# Reading the interface between a minibinder and a DinB-like protein

We begin with a 73-residue helical minibinder lying against a largely helical surface of its target, a bacterial DinB-like domain-containing protein. Every structure and binding effect here is inferred by computation, not observed.

The target: MSSVETLIAAFADEDRRLRDLARIFPVRFREVPPEHGQISLKQTLGHLAFWDRFTVEFFDARCHRRAVDAMTLGEFEHRNRAELERIYDMPYEQAHEIYKTATNVLLTFLREHWDDLDAEARANFNIPLKHRRHHRRLLAKALEVFAPGLAAGEEAREKAG

The starting design: METEKEKRIDKEIKLFEKFASSDDDDDDDLDEELDKLDVSIKDLLFYGALFEGQSEGGGPKSFKDVKDYLLKN

Backbone model:
């Protein structure tokens, strides 16, 4: 399996795990952050979609050897917060569809443009993967908070897996 | 003289650096500590990490830039 196929498989696996968690997540808690400083399932879906779009834009600029027009940390924080607030006002099903679309756009980008990236950029794709994996782990913990026992079933499947 | 805020931020950055450099660690203690950080702080660190190894491009270049930002705000 090529290195890009390995990376695509890792993203697809995280997507599958996250969608499995979303499917069993209690409807009444879809929009509730599990604790202060964390975000809800709905916010997570929109947040990952934002990061997928940002990731594509960042690496597409690298493919065309354009200077990346990077935000300052203040600009990034503002935009990140604004996206979370936009998702907060959005119906859950819309956030879910935005997430699914963004995931497909990212995977398509990898399949079509991987060979156009330099080695440094290719290695750096680990950061978006770690970010997605981290949010998936946080969702699993949130499920245990809201619905003890359902998360235990998911954990047993992961260990068997 | 370091403040309590600076000590906390230094700890958070060191924790994230260990996480970001890990290939496939199943360090449950590391994951548990990282999970306690606010999502907003982690997003800044993930964004900073995107640029950490880059030889070209704009934006923040190091976790030092993230530290300086967090101390200011």
């Amino acid at each position: 399996m090529s290195s890009v196929e390995t990376l695509i498989a890792a993203f697809a696996d995280e997507d599958r795990r996250l969608r499995d968690l979303a499917r069993i997540f209690p409807v009444r808690f879809r929009e509730v952050p599990p604790e202060h400083g964390q975000i809800s399932l709905k916010q997570t879906l929109g947040h990952l979609a934002f990061w997928d779009r940002f990731t594509v834009e960042f690496f597409d600029a690298r493919c065309h050897r354009r200077a990346v027009d990077a935000m300052t940390l203040g600009e990034f924080e503002h935009r990140n917060r604004a996206e979370l607030e936009r998702i907060y006002d959005m119906p859950y099903e819309q956030a879910h569809e935005i997430y699914k679309t963004a995931t497909n756009v990212l995977l398509t980008f990898l399949r079509e443009h991987w060979d156009d990236l330099d080695a440094e950029a290719r290695a750096n794709f680990n950061i978006p993967l770690k970010h997605r994996r981290h949010h998936r782990r946080l969702l699993a913990k949130a499920l245990e908070v809201f619905a003890p026992g359902l998360a235990a079933g998911e954990e047993a499947r992961e260990k068997a897996g | 003289m370091e403040t309590e805020k600076e000590k906390r931020i230094d700890k958070e950055i060191k924790l994230f650096e260990k996480f970001a450099s890990s290939d496939d660690d199943d360090d449950d203690d590391l994951d548990e500590e990282l999970d306690k950080l606010d999502v907003s702080i982690k997003d800044l660190l993930f964004y900073g990490a995107l640029f950490e190894g880059q030889s070209e491009g704009g934006g923040p270049k190091s976790f030092k830039d993230v530290k300086d930002y967090l101390l200011k705000n």

The binder's third helix runs through the middle of the site. Its Asp43 meets a cluster of target histidines, while Phe46, Tyr47, Leu50 and Phe51 cover a hydrophobic patch around target Trp51, Phe54, Phe58 and Phe76. The acidic second helix faces target Arg137 and Lys141, the first reaches Lys130, and the fourth rests on Leu73. Each variant is compared with the best design so far, the parent sequence.

## Ala20Gly, Phe51Leu, Gln54Asn and Gly59Ala

Phe51 lies against target Phe58 and Ala70, and loop residue Gln54 hydrogen-bonds to target Arg62. Ala20 in helix 1 and Gly59 in a loop only graze the surface. Together, the mutations are predicted to be tolerated, and we keep the parent sequence. Leu51 makes only glancing contact, while Asn54 bonds through its backbone to target Asn124. Apparently neither the ring nor the Arg62 bond is indispensable.

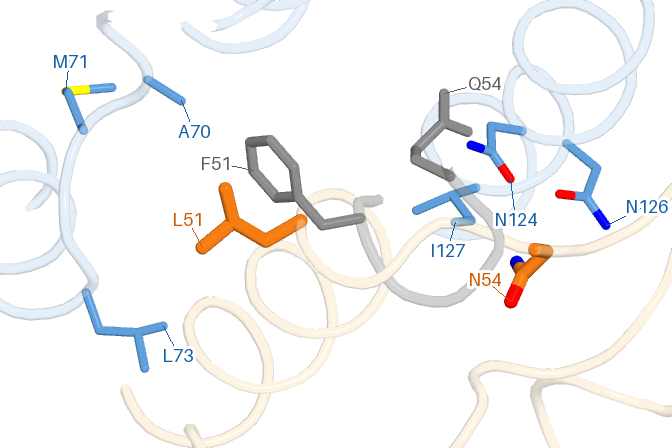
Gln54Asn and Phe51Leu near target Ala70, Met71 and Asn124, with the old binder overlaid on the new pose, old side chains gray, new ones orange and target residues blue. Throughout, dashed lines are the polar contacts of just the one model drawn; a bond that most other predictions lack is treated as absent in the text.

## Asp25Glu and Asp43His

Asp25 sits in a loop without a lasting partner; Asp43 hydrogen-bonds to target His47, Asn80 and His131. This variant comes out ahead in the prediction, and both mutations carry forward. The longer Glu25 reaches a salt bridge with target Arg133. His43 bonds to target His47, Asn80 and His135 and leans on His47 and Phe76. A polar ring plausibly suits this partly aromatic pocket, though either mutation could supply the gain.

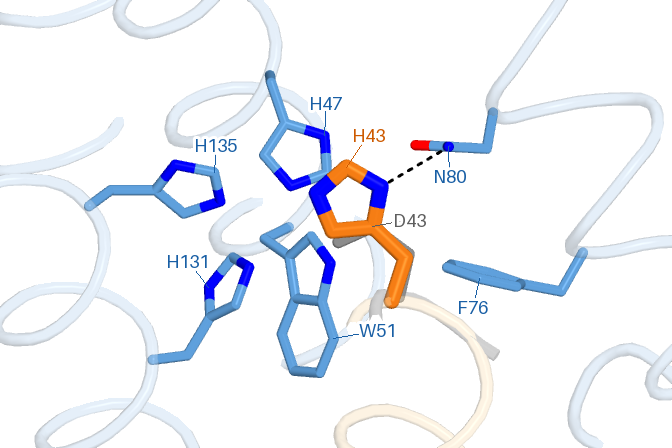
Asp43His among target His47, Phe76, Asn80, His131 and His135.

## Ser22Asp, Phe46Glu, Ala49Gly and Pro60Lys

In helix 3, Phe46 nestles among target Trp51, Lys130, His131 and His134, and Ala49 touches Ile127. In the loops, Ser22's backbone bonds to target Lys130, and Pro60 meets target Leu73. The combination is predicted to be severely damaging. The binder cannot be placed reliably, so we have no contacts to read. Burying a charge in place of Phe46 is one suspect, and glycine may also loosen the helix.

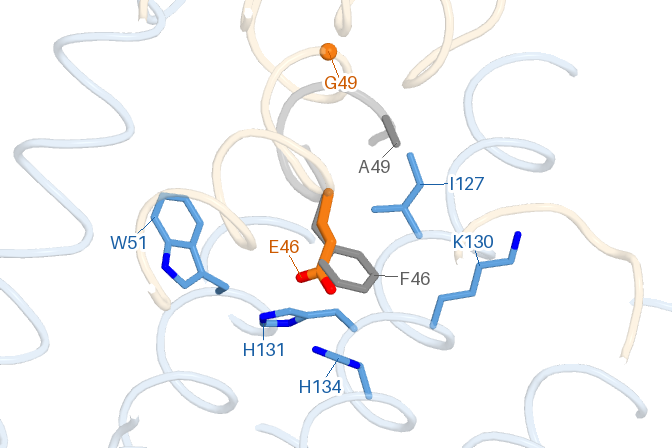
Phe46Glu and Ala49Gly with target Trp51, Ile127, Lys130 and His134.

## Gln54Glu

Gln54 hydrogen-bonds to target Arg62 and the backbone of Glu120. Turning its amide into an acid gives a far poorer predicted binder, with no dependable binding arrangement. Although Arg62 might attract glutamate, the new side chain cannot donate a hydrogen bond and may be repelled by Glu120.

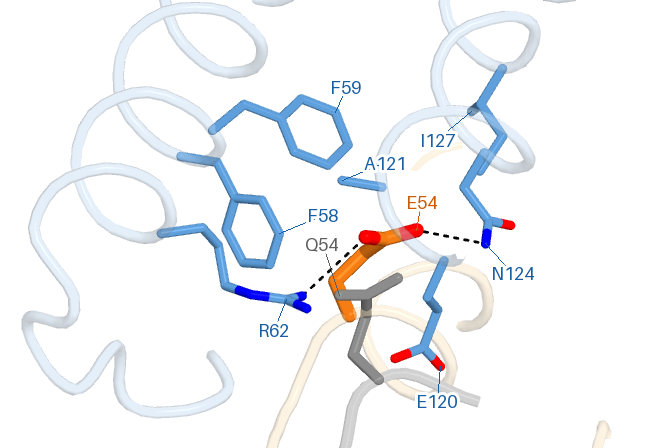
Gln54Glu with target Arg62, Glu120 and Asn124.

## Ser22Tyr and His43Lys

Ser22 holds target Lys130 through its backbone, and His43 bonds to target His47, Asn80 and His135. The variant underperforms badly in silico. Tyr22 keeps the backbone bond, but Lys43 merely rests against His47 and Asn80, and the binder's Glu25 loses its salt bridge. Lysine probably cannot reproduce the ring's hydrogen-bonding geometry, though tyrosine may share the blame.

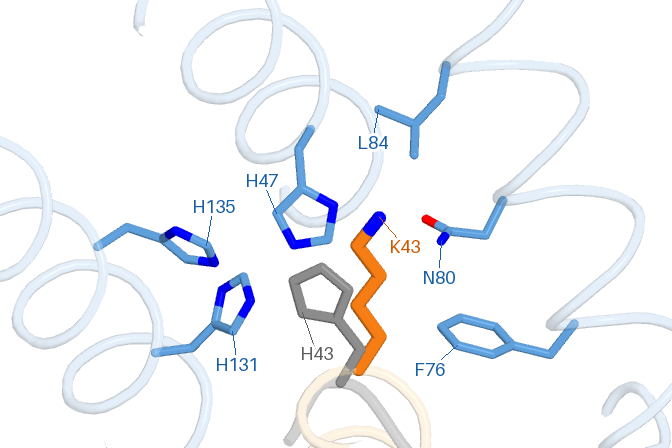
His43Lys beside target His47, Asn80 and His135.

## His43Phe and Phe46Tyr

These helix 3 neighbours face the target's histidines, His43 at His47 and His135, Phe46 at His131 and His134. The pair of mutations comes out far behind in the prediction. The binder sits differently, with Phe43 among target Phe54, Phe58, Phe59 and Phe76, and Tyr46 against target Ile127 and Lys130. Perhaps a nonpolar ring at 43 prefers the hydrophobic patch, or the added hydroxyl fits poorly at 46.

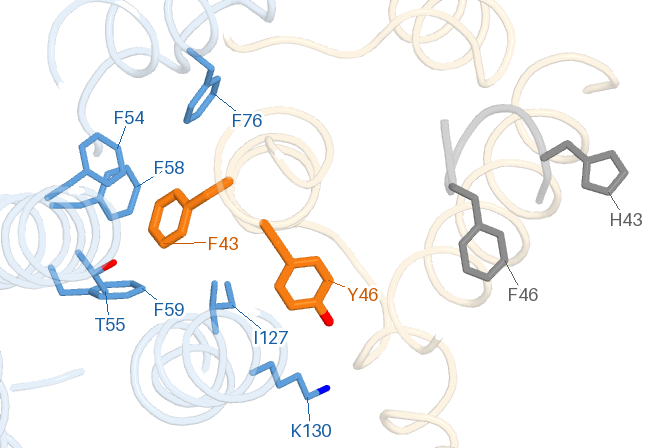
His43Phe and Phe46Tyr near target Phe54, Phe58, Ile127 and Lys130, with the old binder overlaid on the new pose.

## Tyr47Gln and Phe51Val

Tyr47 contacts target Phe54, Met71 and Phe76 and bonds to Met71's backbone; Phe51 covers target Phe58 and Ala70. Replacing both rings is predicted to be very damaging. Gln47 still has aromatic neighbours but loses Met71, and Val51 retains only Phe58. Binder His43 and Leu44 also lose target Phe76, suggesting a looser fit along the helix.

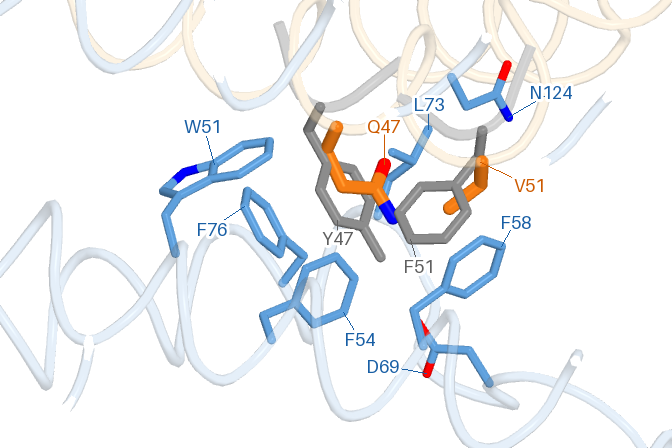
Tyr47Gln and Phe51Val against target Trp51, Phe54, Phe58 and Phe76.

## Phe51Met

Now Phe51 changes alone, at the end of helix 3 beside target Phe58 and Ala70. The result is a better predicted binder and becomes the parent sequence. Met51 keeps Phe58, while binder Tyr47 gains target Leu73 and binder Leu50 gains target Phe54. A flexible, unbranched chain may let these neighbours settle, even though binder Ser55 gives up its bonds to target Glu120.

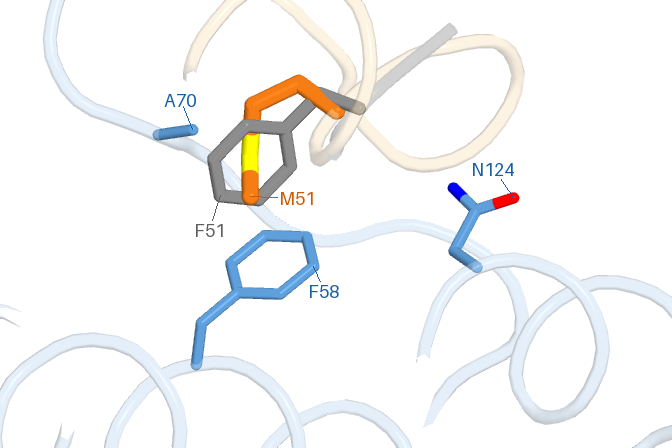
Phe51Met near target Phe58, Ala70 and Asn124.

## Glu52Tyr

Just beyond helix 3, Glu52 bonds through its backbone to target Asn124. Tyrosine here underperforms by a wide margin in silico. The bond disappears, and the ring finds no stable partner. Since the original contact uses the backbone, the cause may be a change in loop shape.

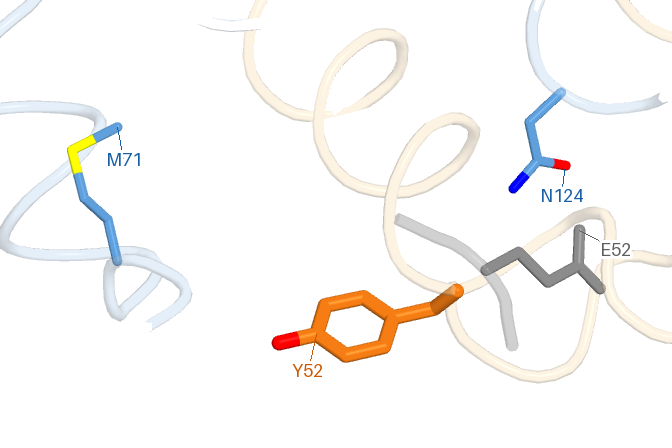
Glu52Tyr with target Met71 and Asn124.

## Glu25Pro and Asp65Asn

Glu25 lies along target Arg133, while Asp65 in helix 4 brushes target Leu73. In the prediction, this variant falls far behind. Asn65 remains peripheral, but Pro25 leaves Arg133, and distant hydrogen bonds to target Asn124 and Arg62 vanish too. Proline's constrained backbone may shift how the binder sits.

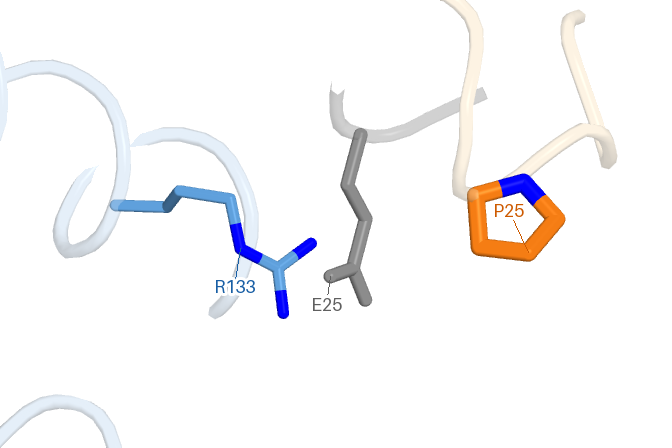
Glu25Pro with target Arg133.

## Leu44Asp and Glu56Gln

Leu44 in helix 3 touches target Leu73 and Glu77. Loop residue Glu56 meets target Ala67 and pairs backbones with Val68. These mutations make a much poorer predicted binder, whose placement is uncertain. A likely burden is aspartate's charge beside a hydrophobic leucine and another acid, though its effect is not isolated.

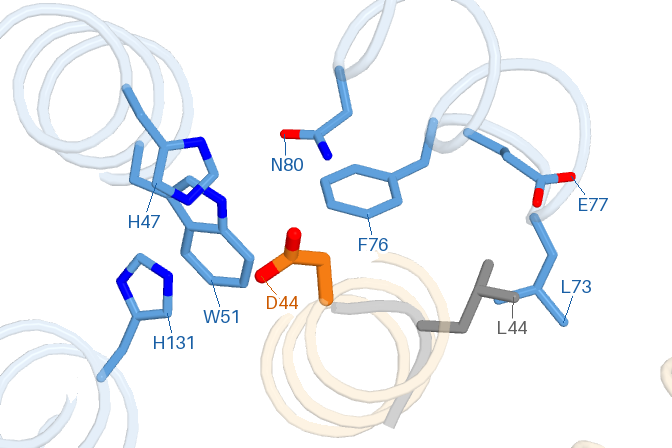
Leu44Asp near target Leu73, Phe76 and Glu77, with the variant overlaid on the earlier pose.

## Leu44Met

The same Leu44, against target Leu73 and Glu77, now becomes methionine. The prediction comes out about level, so leucine stays. Met44 keeps both partners and adds target Phe76, while binder Tyr47 loses Leu73 and binder Asp35 loses its bridge to target Arg137. The gains and losses may simply cancel.

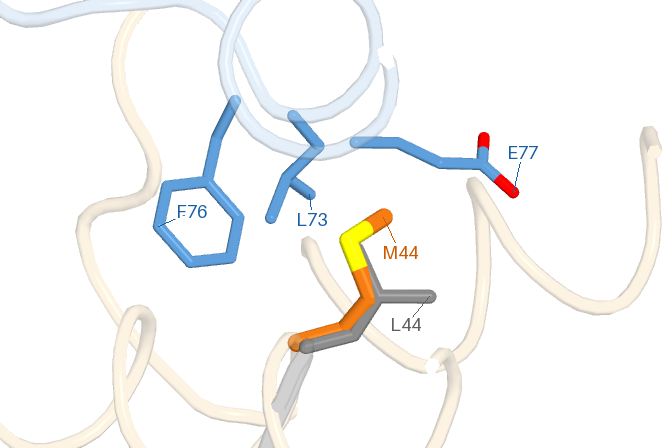
Leu44Met against target Leu73, Phe76 and Glu77.

## Phe19Arg and Gln54Lys

Phe19 in helix 1 rests on target Lys130 and bonds to it through the backbone. Gln54 bonds to target Arg62 and Glu120 beside Phe58. The new charges are predicted to be strongly damaging, and no trustworthy complex emerges. Either could meet repulsion, Arg19 from Lys130 or Lys54 from Arg62.

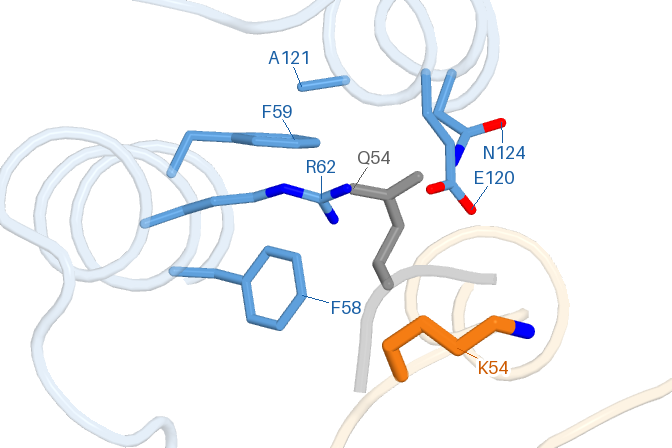
Gln54Lys with target Phe58, Arg62 and Glu120.

## Glu25Ser, Tyr47Leu, Gly59Ala and Asp65Arg

Glu25 touches target Arg133, and Tyr47 spans the hydrophobic patch to bond with target Met71; Gly59 and Asp65 skim the edge. In silico, the variant greatly underperforms. Leu47 keeps hydrophobic contacts but loses Met71, and Ser25 disengages. Those losses plausibly outweigh the additions, which include a bond from Arg65 to the backbone of target Asp69.

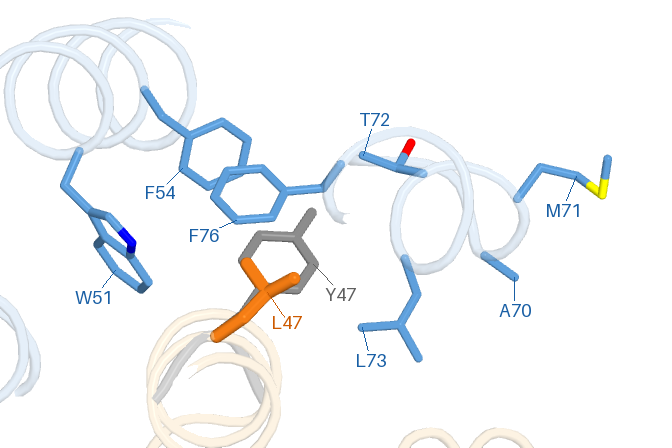
Tyr47Leu among target Trp51, Phe54, Met71, Leu73 and Phe76.

## Gln54Phe

Besides bonding to target Arg62 and Glu120, Gln54 lies against target Phe58, Ala121 and Asn124. Phenylalanine gives a poorer predicted binder. Its ring touches all those residues and target Phe59, but the hydrogen bonds are gone. Added bulk apparently does not compensate for covering polar groups without bonding to them.

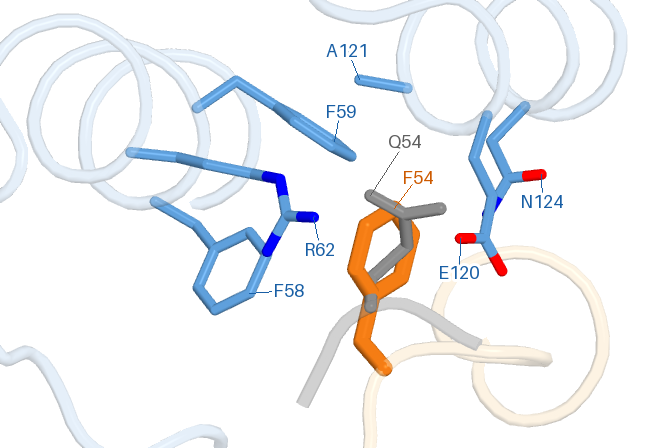
Gln54Phe among target Phe58, Phe59, Arg62 and Glu120.

## Phe46Leu and Leu50Ala

Phe46 fills the space by target Trp51 and His131, while Leu50 contacts target Phe54, Phe59, Ile127 and Pro128. Shrinking both is predicted to be highly damaging. No convincing placement remains, probably because the central helix loses too much hydrophobic surface, although we cannot separate the two effects.

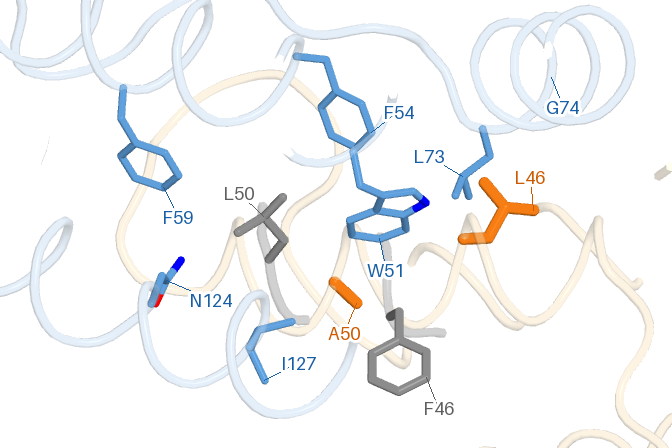
Leu50Ala and Phe46Leu near target Trp51, Phe54, Phe59 and Ile127, with the variant overlaid on the earlier pose.

## Phe19Tyr, Asp28Glu, Asp31Asn and Asp35Glu

Phe19 meets target Lys130. In helix 2, Asp28 has no regular partner, Asp31 forms a salt bridge with target Arg137, and Asp35 bridges to target Arg137 and Lys141. This variant outperforms the parent sequence in silico and replaces it.

Tyr19 adds a hydrogen bond to Lys130's backbone. Glu28 now bridges to Arg137, which neutral Asn31 still touches, and Glu35 keeps its bridges while lying against target Leu138 and Lys141. Longer acids may reach this basic surface more comfortably, but the credit belongs to the group.

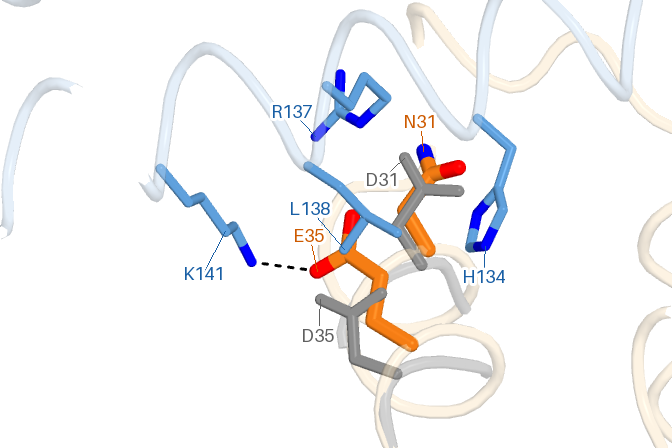
Asp35Glu and Asp31Asn facing target His134, Arg137, Leu138 and Lys141.

## Asn31Asp, His43Asp, Tyr47Phe and Glu56Lys

Asn31 rests on target Arg137, and His43 now bonds to target His47, His131 and His135. Tyr47 bonds to target Met71, while Glu56 grazes target Asp69 and Ala70. The prediction puts this variant far behind. Asp31 regains its salt bridge, but binder Glu25 and Glu28 lose theirs as Asp27 forms new ones. Lys56 hardly engages. Asp43 holds only target His47 and Asn80, and Phe47 keeps its neighbours without the Met71 bond. These central losses are plausible causes, though neither is tested alone.

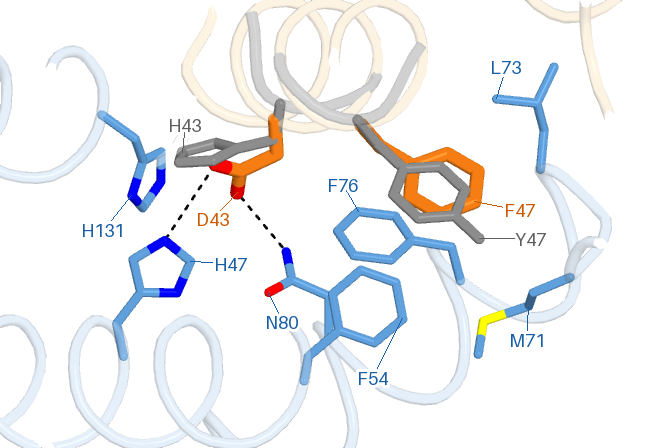
His43Asp and Tyr47Phe with target His47, Met71, Phe76 and Asn80.

## What this target favors

The best design is the variant that adds Phe19Tyr, Asp28Glu, Asp31Asn and Asp35Glu to Asp25Glu, Asp43His and Phe51Met. It is a far better predicted binder than the starting design, and its interface is modelled with confidence.

The final sequence: METEKEKRIDKEIKLFEKYASSDDEDDEDLNEELEKLDVSIKHLLFYGALMEGQSEGGGPKSFKDVKDYLLKN

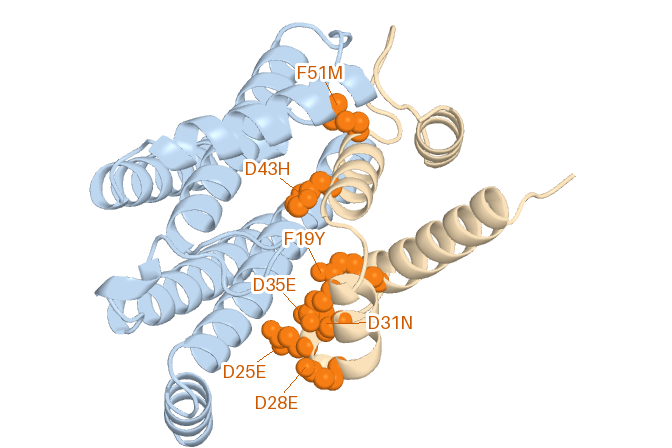
The final complex, with the target pale blue, the binder pale orange and side chains that differ from the start as orange spheres.

The predictions favor a third helix that covers the target's aromatic patch with substantial hydrophobic side chains: Phe46, Leu50, methionine at 51, and leucine or methionine at 44. Among them belong rings that also hydrogen-bond, His43 to the target's histidines and Tyr47 to the backbone of target Met71. In the following loop, they favor Glu52 over tyrosine and a neutral amide at 54. Along the basic flank, they favor Tyr19 at target Lys130 and glutamates at 25, 28 and 35 facing target Arg133, Arg137 and Lys141.

They disfavor acids at binder positions 44 and 46, stripping bulk from 46, 47 and 50, replacing His43, proline or serine at 25, and a charge or an aromatic ring at 54. Much of this advice rests on grouped mutations, so the firmest predicted preferences are those from single changes at 44, 51, 52 and 54.